# Side-chain substitutions in a nanobody designed against a Tautonia DUF2262 protein

Target, a DUF2262 domain-containing protein from Tautonia (possibly a single domain of it): MSEHEAIDDPVLGRLRWDAVRGEWVFAFTVPSGKSVRVGITPEDSRLPLEHQGLTEIRDCVSWIVINEPSIRAFIADHMFEGWKSGWYDEEIDEVITKEGFQEAISMSGVSILEDRVATLYYNDAGLFGGHAIVLSVRGRGEHFIDEPQLWG

Starting nanobody (VHH): QVQLVESGGGLVQAGGSLRLSCAASRRTFDSPFMAWFRQAPGKEREFVAKIYKVGDRTTYGDSVKGRFTISRDNAEYLVYLQMDSLKPEDTAVYYCAAESVWSYGADVDELAYWGQGTQVTVSS

Here is the predicted structure of the unmutated complex.
């Protein structure tokens, strides 16, 4: 049996091997209704994913799905004032509230490199000139969110 | 708009070693991962190695595992492919590639950025 046959997981759904990226891939829907793709880098790509921490991955993904609105609020808490003071240009940009900032950004992808550490990628809706907003979520049971950063 | 530039290819005897370099722009280097692929004449493109920005985690294709090493230099925006114990089968054009933070999670079949390639020829 191929070590990369698709997997039907009762929590995560159908996972398939993305040979281009060397990742197991599936998608979930956040409360806003947007589909988000998740890439999982296995510890050993030659071994079945089922034996490489799948329970921890389910927990991590479930937590992210449930808490996605709170994660966007966390991003806004850390970045809105900096955006307003450093990036806003009244000749070009529309005035938005912190809540408007929060609603404009959207999760575009998740990368899971270790069973309990996920990197979240957010589309900045152009607010930062086309940068990605990136942060990590880690922990077991009690999840910790790192301060968001701009990449790109 | 130079994104990725490979260098270091050449002719080498079987059993020898070669190090490839990939120079990236700062924006391209700020990607979820960077990778090496190769393509021999008449063959499909083959994954060689990948290195993630977070944790410098690496993965390798089965045909090169144990012989090739990917690494990165964050200060100089470089990715390396150290190729040891080279075989004639390793003869190919080697391509540097990178995922985009914007395309990560997008429904696309190709990586966002590709270099022009560098030829590696391994003689028996």
């Amino acid at each position: 049996m191929s070590e990369h046959e698709a997997i039907d997981d009762p929590v995560l759904g159908r996972l398939r091997w993305d040979a281009v990226r060397g990742e197991w891939v599936f998608a979930f829907t956040v409360p806003s209704g947007k589909s988000v793709r998740v890439g999982i880098t296995p510890e050993d790509s030659r071994l079945p994913l089922e034996h490489q921490g799948l329970t921890e991955i389910r927990d991590c993904v479930s937590w992210i799905v449930i808490n996605e609105p709170s994660i966007r609020a966390f991003i806004a808490d850390h970045m809105f004032e900096g955006w307003k003071s450093g990036w806003y240009d009244e000749e070009i940009d529309e005035v938005i509230t912190k809540e408007g900032f929060q609603e404009a950004i959207s999760m575009s992808g998740v990368s899971i490199l270790e069973d309990r550490v996920a990197t979240l990628y957010y589309n900045d809706a152009g607010l930062f000139g086309g940068h990605a907003i990136v942060l990590s979520v880690r922990g077991r049971g009690e999840h910790f969110i790192d301060e968001p950063q701009l990449w790109g | 708009q130079v994104q990725l530039v490979e260098s270091g290819g050449g002719l080498v005897q079987a059993g020898g070693s070669l190090r490839l370099s990939c120079a990236a722009s700062r924006r391209t280097f700020d990607s979820p991962f960077m990778a090496w692929f190769r393509q021999a004449p008449g063959k499909e493109r083959e994954f060689v190695a990948k290195i993630y920005k977070v944790g410098d985690r690496t993965t390798y294709g089965d045909s090169v595992k144990g012989r090739f090493t990917i690494s990165r230099d964050n200060a100089e925006y470089l990715v390396y492919l150290q190729m040891d114990s080279l075989k004639p089968e390793d003869t190919a054009v080697y391509y540097c590639a990178a995922e985009s933070v914007w395309s990560y999670g997008a429904d696309v079949d190709e990586l966002a950025y590709w270099g022009q390639g560098t030829q590696v020829t391994v003689s028996s």

The site lay on the target's strands and adjoining loops. It included a stretch around Val20, Arg21 and Glu23, a strand surface bearing Arg37, Thr41, Leu113 and Tyr121, and the C-terminal Trp151 and Gly152. The nanobody met it with all three complementarity-determining loops (CDR1, CDR2 and CDR3). Residues were numbered sequentially along each chain, without an antibody numbering scheme.

All structures and outcomes were computed, so even plausible effects on binding remain unmeasured predictions. Each candidate was made from, and compared with, the best design up to that point, called the template. Every substitution was in the nanobody.

## 1. Trp102 to Ser and Asp107 to Pro

Changing Trp102 to Ser and Asp107 to Pro, both in CDR3, left the score about level. The tryptophan had rested on target Gly130, whereas serine only grazed that residue and target Asn123. Proline gave up the aspartate's salt bridge to target Arg37, and nanobody Tyr104 lost its hydrogen bond to target Glu23. These contacts may have contributed little, or the substitutions may have offset each other. The starting design remained the template.

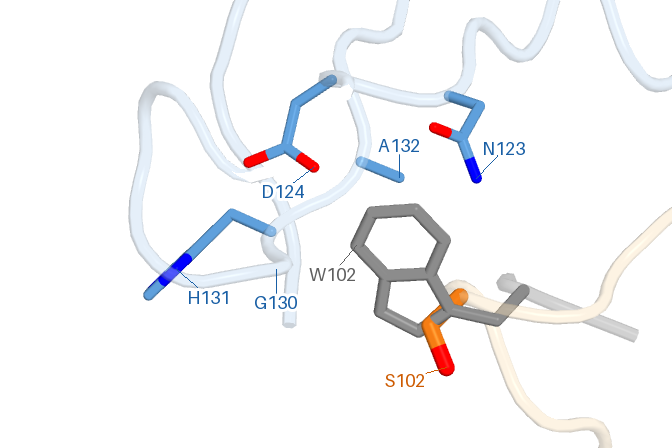
Trp102 to Ser near target Asn123, Gly130 and His131, with the old side chain in gray, the new one in orange and target residues in blue. Here and below, any dashes link polar atoms that lie close in one sampled model; a bond that most other predictions lack is treated as absent in the text.

## 2. Asp30 to Met

The candidate carrying Asp30 to Met in CDR1 was far inferior by the score and was discarded. Asp30 had lain against target Trp151 and hydrogen-bonded to the backbone of target Gly152. With methionine, the nanobody could not be placed reliably on the target. The longer, nonpolar side chain is a poor hydrogen-bond partner, which suggested that a short polar group mattered at the target's C-terminus.

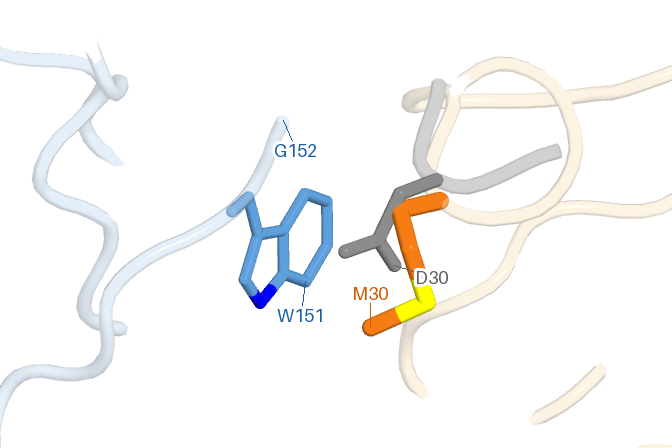
Asp30 to Met beside target Trp151 and Gly152.

## 3. Arg26 to Gly and Leu111 to Ala

Arg26 to Gly in CDR1, combined with Leu111 to Ala in CDR3, was far inferior to the template by the score and was not kept. No dependable binding arrangement emerged. Arg26 had made no consistent contact, while Leu111 had packed against target Val20 and Arg21. Removing most of that hydrophobic side chain was the more obvious explanation, although glycine could also have loosened CDR1.

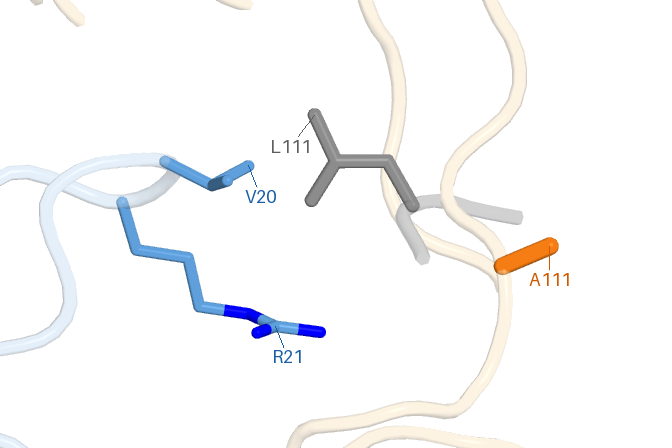
Leu111 to Ala beside target Val20 and Arg21.

## 4. Arg26 to Ser and Leu111 to Ala

Pairing Arg26 to Ser with Leu111 to Ala also gave a far inferior score, and the template stood. The nanobody's position was again unresolved. Serine is less flexible than glycine, so glycine's flexibility alone was unlikely to account for the previous result. Both candidates lacked the leucine that covered target Val20 and Arg21, but both also lacked Arg26, leaving the cause open.

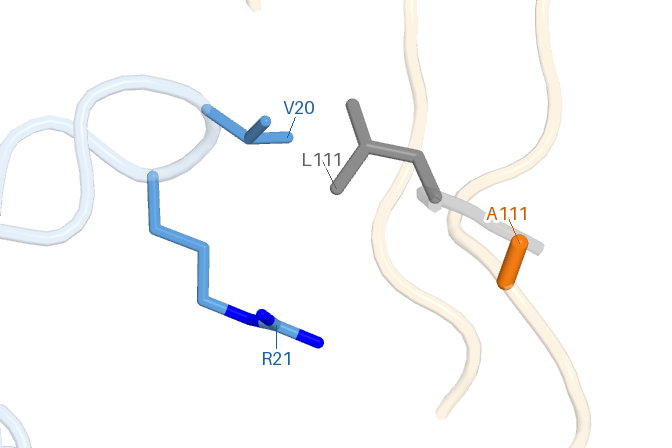
Leu111 to Ala, from the candidate with Ser26, near target Val20 and Arg21.

## 5. Asp107 to Ser

On its own, Asp107 to Ser in CDR3 was superior by the score, and this candidate became the template. The salt bridge to target Arg37 disappeared, and Ser107 formed a backbone hydrogen bond to target Arg21, while nanobody Val108 lost its own. Nanobody Tyr104 gained packing against target Arg21 and lost it against target Gly109. In the nanobody framework, Phe37 came to rest on target Val20.

The small, neutral residue apparently let CDR3 settle differently around target Val20 and Arg21. An exposed salt bridge can be worth little, because its charged partners must give up favorable contacts with water.

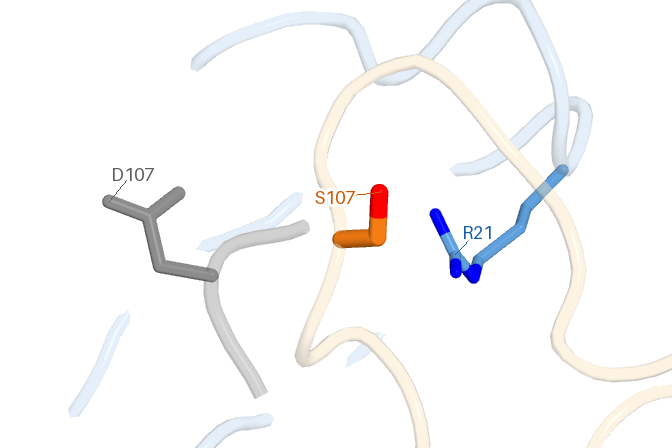
Asp107 to Ser near target Arg21, with the earlier nanobody laid onto the new pose.

## 6. Arg57 to Tyr

The score was essentially unchanged by Arg57 to Tyr in CDR2, and arginine was retained. In the template, Arg57 lay along target Leu113 and Glu114 and formed a salt bridge with the latter. Tyrosine kept both packing contacts without the charge pairing, while nanobody Tyr104 drew away from target Arg21. Covering this surface may have been enough, whether with an aromatic ring or arginine's long chain.

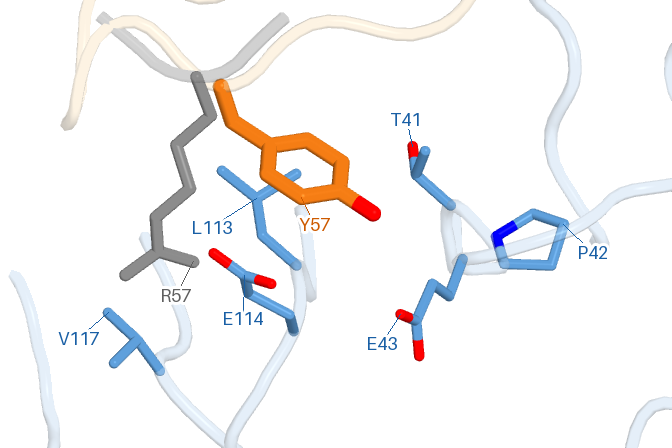
Arg57 to Tyr near target Thr41, Leu113 and Glu114.

## 7. Pro32 to Ala and Leu111 to Thr

A far inferior score followed Pro32 to Ala in CDR1 with Leu111 to Thr in CDR3, and neither was adopted. The modelled complex was too uncertain to show new contacts. Pro32 had sat against target Tyr121, a favorable pairing of proline and aromatic rings, and probably also stiffened its loop. Threonine offered target Val20 and Arg21 a shorter, more polar partner than leucine. Either change could have been responsible.

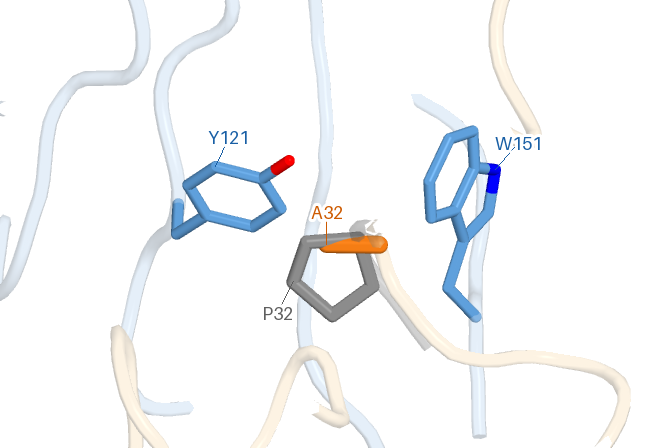
Pro32 to Ala beside target Tyr121 and Trp151.

## 8. Arg27 to His and Asp109 to Phe

With Arg27 to His in CDR1 and Asp109 to Phe in CDR3, the candidate was far inferior by the score and was set aside. The direct contacts hardly changed and did not explain this: histidine still lay on target Gly152, and phenylalanine, like aspartate, only skimmed target Val20.

Elsewhere, nanobody Phe37 left target Val20, and nanobody Trp102 shifted its packing from target Gly152 to Gly130. Nanobody Tyr104 exchanged packing on target Arg21 for contact with target Gly109 and a hydrogen bond to target Arg37. A large hydrophobic group replacing a charge may have disturbed CDR3.

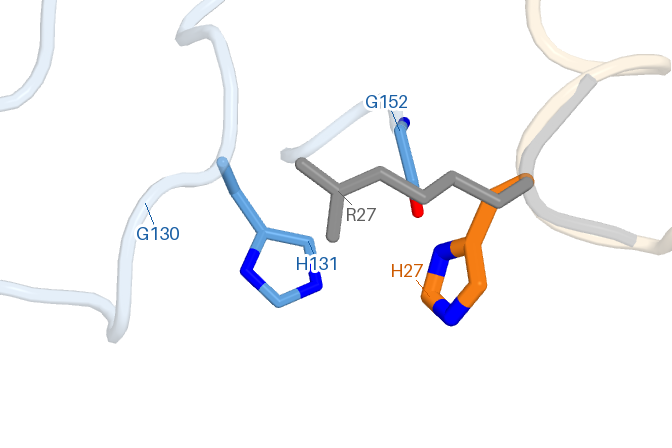
Arg27 to His near target Gly130, His131 and Gly152.

## 9. Pro32 to Gly and Leu111 to Phe

Pro32 to Gly together with Leu111 to Phe proved far inferior by the score, leaving the template in place. No credible docking position was found. Glycine removed the ring that had met target Tyr121, and phenylalanine put a larger, flat group where leucine had met target Val20 and Arg21. Smaller, more polar and larger residues had now all fared poorly at position 111. That was consistent with a specific fit for leucine, though each came with a second substitution.

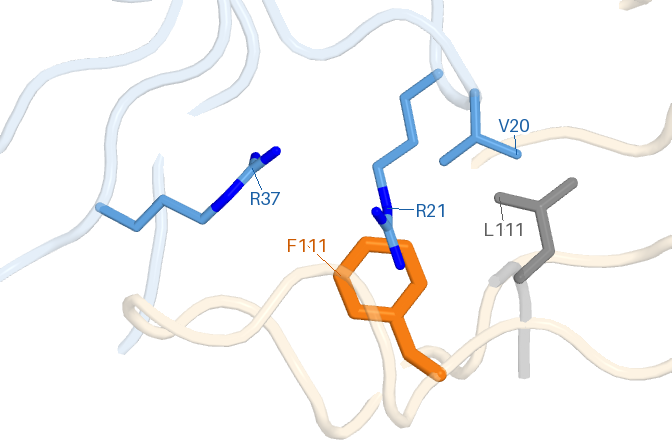
Leu111 to Phe near target Val20, Arg21 and Arg37, with the candidate laid onto the template's pose.

## 10. Phe33 to Tyr and Tyr52 to Glu

The combination of Phe33 to Tyr in CDR1 and Tyr52 to Glu in CDR2 was far inferior by the score and was dropped. Tyr33 preserved the packing against target Arg21. Glu52, however, made only marginal contact where Tyr52 had hydrogen-bonded to target Thr41 and packed on target Leu113. Nanobody Tyr104 also lost its contacts with target Arg21 and Glu23.

New contacts, including framework Thr59 against target Thr41 and framework Asp62 with target Ser45, did not compensate. An acid near the hydrophobic Leu113 and acidic Glu23 of the target seemed the likelier problem.

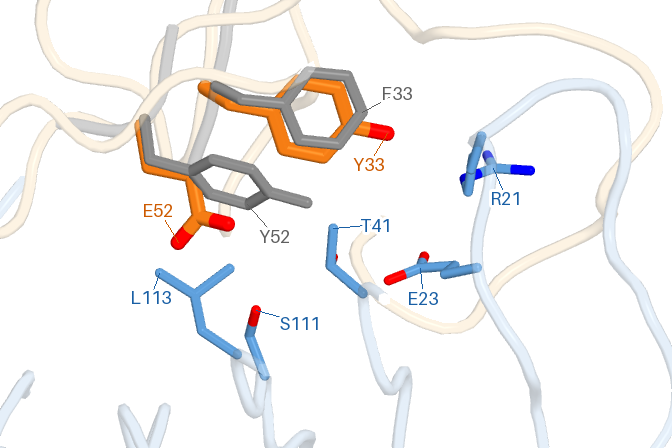
Tyr52 to Glu and Phe33 to Tyr among target Arg21, Glu23, Thr41 and Leu113.

## 11. Trp102 to Asn and Tyr104 to Thr

Two CDR3 substitutions, Trp102 to Asn and Tyr104 to Thr, made the candidate far inferior by the score, and both aromatics were retained. Trp102 had hydrogen-bonded to the backbone of target Gly130 and packed on target Gly152, whereas asparagine merely brushed Gly130. Tyr104 had spanned target Arg21, Glu23, Arg37, Ser111 and Tyr121, with a hydrogen bond to Glu23. Threonine reached only Tyr121.

The backbone bond to target Arg21 also reverted from nanobody Ser107 to Val108. Since candidate 1 had tolerated a small residue at position 102, loss of the tyrosine was the more probable cause.

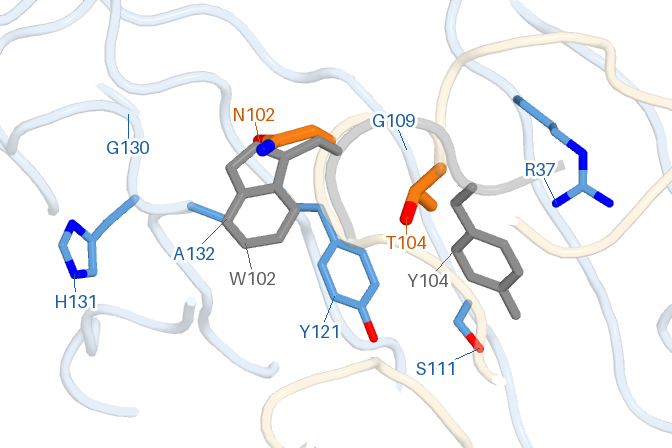
Tyr104 to Thr and Trp102 to Asn near target Arg37, Ser111, Tyr121 and Gly130.

## 12. Val108 to Trp and Asp109 to Glu

Introducing Val108 to Trp and Asp109 to Glu in CDR3 produced a candidate superior by the score, which became the template. Valine had been at the edge of contact with target Asp18, Val20 and Arg21. Tryptophan's broad ring system packed against target Arg16, Asp18 and Val25, a surface where it could cover both a nonpolar side chain and the stems of charged ones. Glu109 kept the negative charge and the faint contact with target Val20. The added packing plausibly explained the gain, but the substitutions were not tested separately.

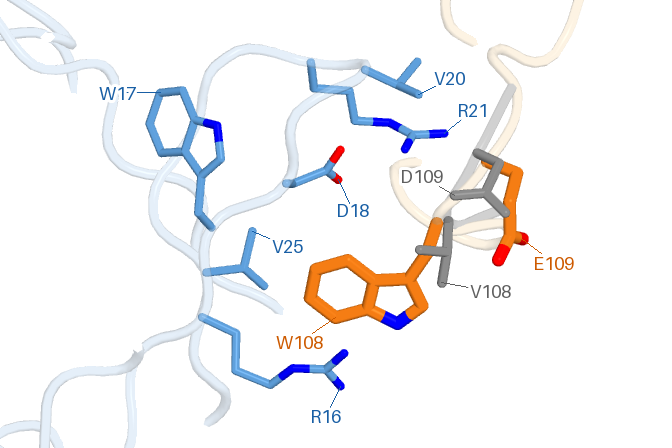
Val108 to Trp and Asp109 to Glu near target Arg16, Asp18, Val20 and Val25.

## 13. Ser31 to Arg and Glu110 to Gln

Ser31 to Arg in CDR1 plus Glu110 to Gln in CDR3 was far inferior by the score and was not carried forward. The nanobody's placement became indeterminate. Ser31 had only just reached target Trp151, and Glu110 had made a backbone hydrogen bond to target Arg21 that glutamine could in principle keep. The earlier contacts therefore offered no clear explanation. Arginine's bulk, or a more positive nanobody facing an arginine-rich site, might have contributed.

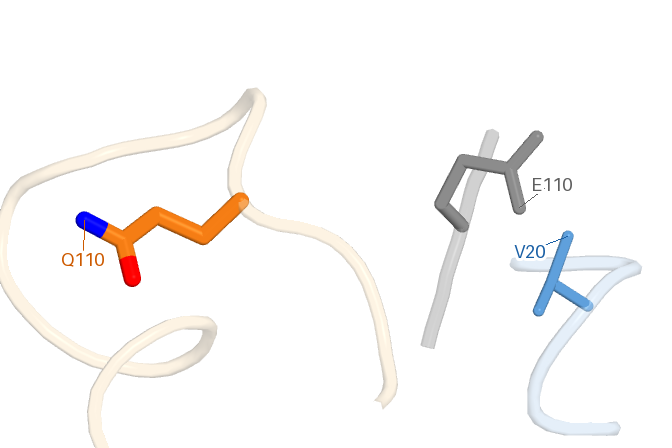
Glu110 to Gln near target Val20, with the candidate laid onto the template's pose.

## 14. Tyr52 to Phe and Trp108 to Ile

The score was far inferior for Tyr52 to Phe with Trp108 to Ile, and the template was unchanged. Phenylalanine still packed on target Thr41 and Leu113 but, lacking a hydroxyl, lost the hydrogen bonds to target Glu23 and Thr41. Isoleucine made a backbone hydrogen bond to target Arg21 but gave up the packing on target Arg16, Asp18 and Val25. Nanobody Phe37 and Tyr104 lost packing as well. Both substitutions removed interactions, so the decline could not be assigned to one.

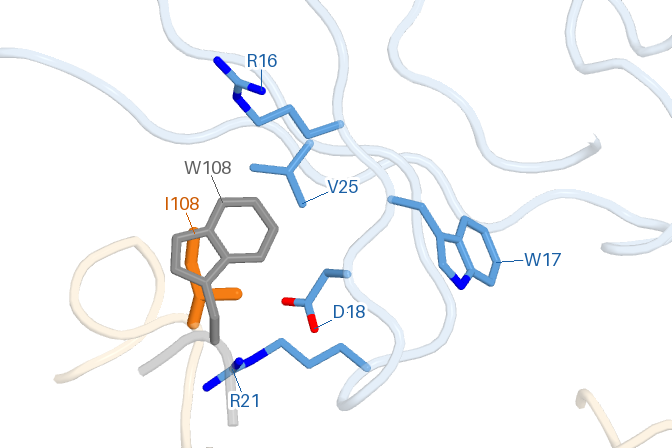
Trp108 to Ile near target Arg16, Asp18, Arg21 and Val25.

## 15. Ser107 to Thr

Ser107 to Thr added only a methyl group, yet it was far inferior by the score, and serine stayed. The backbone hydrogen bond to target Arg21 survived, but nanobody Tyr104 no longer packed against target Arg21 or Glu23. The effect seemed indirect: threonine's branched side chain may have favored a loop shape that seated the tyrosine less well. Because proline had been tolerated here in candidate 1, size alone was an unlikely explanation.

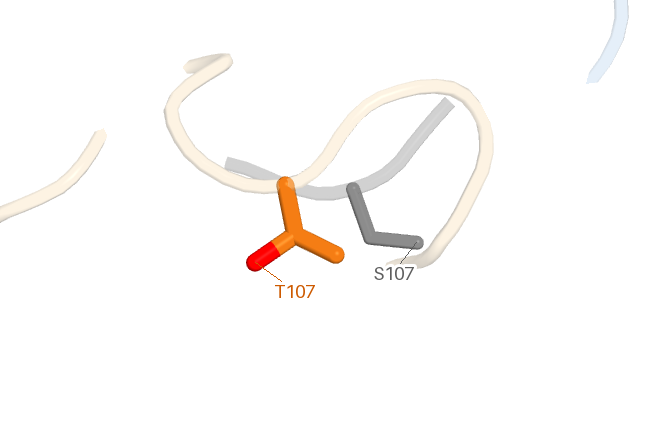
Ser107 to Thr, with no target residue close enough to be drawn.

## 16. Arg27 to Val

Arg27 to Val in CDR1 was comparable to the template by the score and was not adopted. Valine scarcely reached target Gly152, on which arginine had rested, and nanobody Phe37 lost its contact with target Val20. Neither contact appeared essential. This tolerance pointed toward Phe109 as the difficulty in candidate 8, although histidine at position 27 was never tested alone.

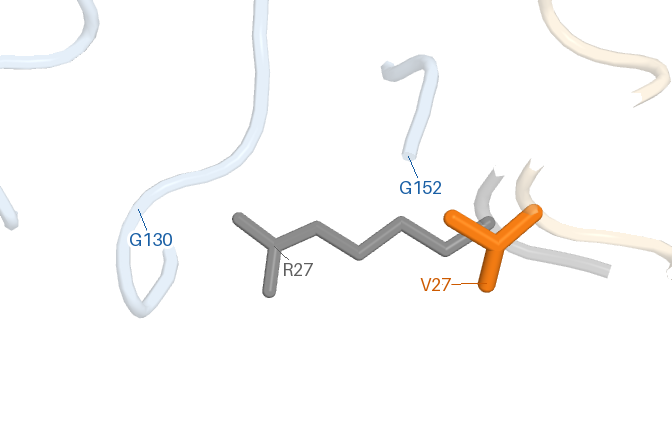
Arg27 to Val near target Gly130 and Gly152.

## The final design and the target's preferences

Candidate 12 was the best design overall: QVQLVESGGGLVQAGGSLRLSCAASRRTFDSPFMAWFRQAPGKEREFVAKIYKVGDRTTYGDSVKGRFTISRDNAEYLVYLQMDSLKPEDTAVYYCAAESVWSYGASWEELAYWGQGTQVTVSS

It carried Asp107 to Ser, Val108 to Trp and Asp109 to Glu, all in CDR3. It was far superior to the starting design by the score, and its predicted interface was moderately confident.

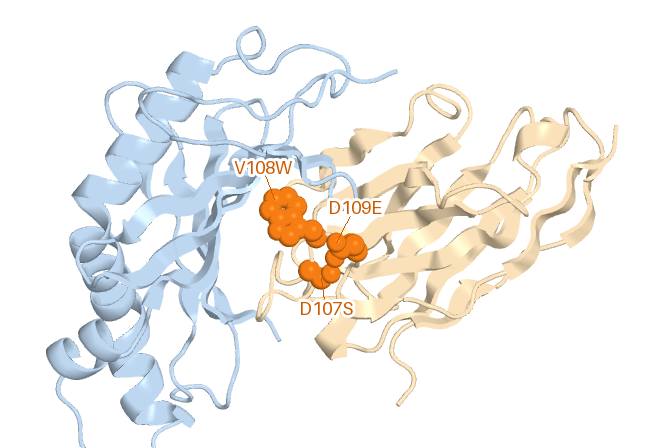
The whole final complex, with the target in pale blue, the nanobody in pale orange and the side chains that differ from the start as orange spheres.

The predictions favored a nanobody that enclosed target Val20 and Arg21. In the final model, nanobody Phe33, Tyr104 and Leu111 packed on that arginine, Glu99 paired with its charge, and Lys50, Ser107 and Glu110 formed hydrogen bonds involving backbone atoms. Tyrosines at nanobody positions 52 and 104 supplied both packing and hydrogen bonds to target Glu23, and a large aromatic at 108 covered target Arg16, Asp18 and Val25. Single substitutions gave the clearest support to serine at 107 and to the short, polar Asp30 at the target's C-terminus. Support for Pro32, Tyr52, Tyr104, Trp108 and Leu111 came from paired changes and was less certain.

Nanobody positions 27 and 57 allowed some latitude, and the salt bridges to target Arg37 and Glu114 appeared dispensable. The predictions disfavored methionine at 30 and threonine at 107. More tentatively, they argued for keeping an acid at 109 and against replacing Pro32 or Leu111, making the 31 and 110 pair more positive, or stripping the rings and hydroxyls from the two tyrosines facing target Glu23.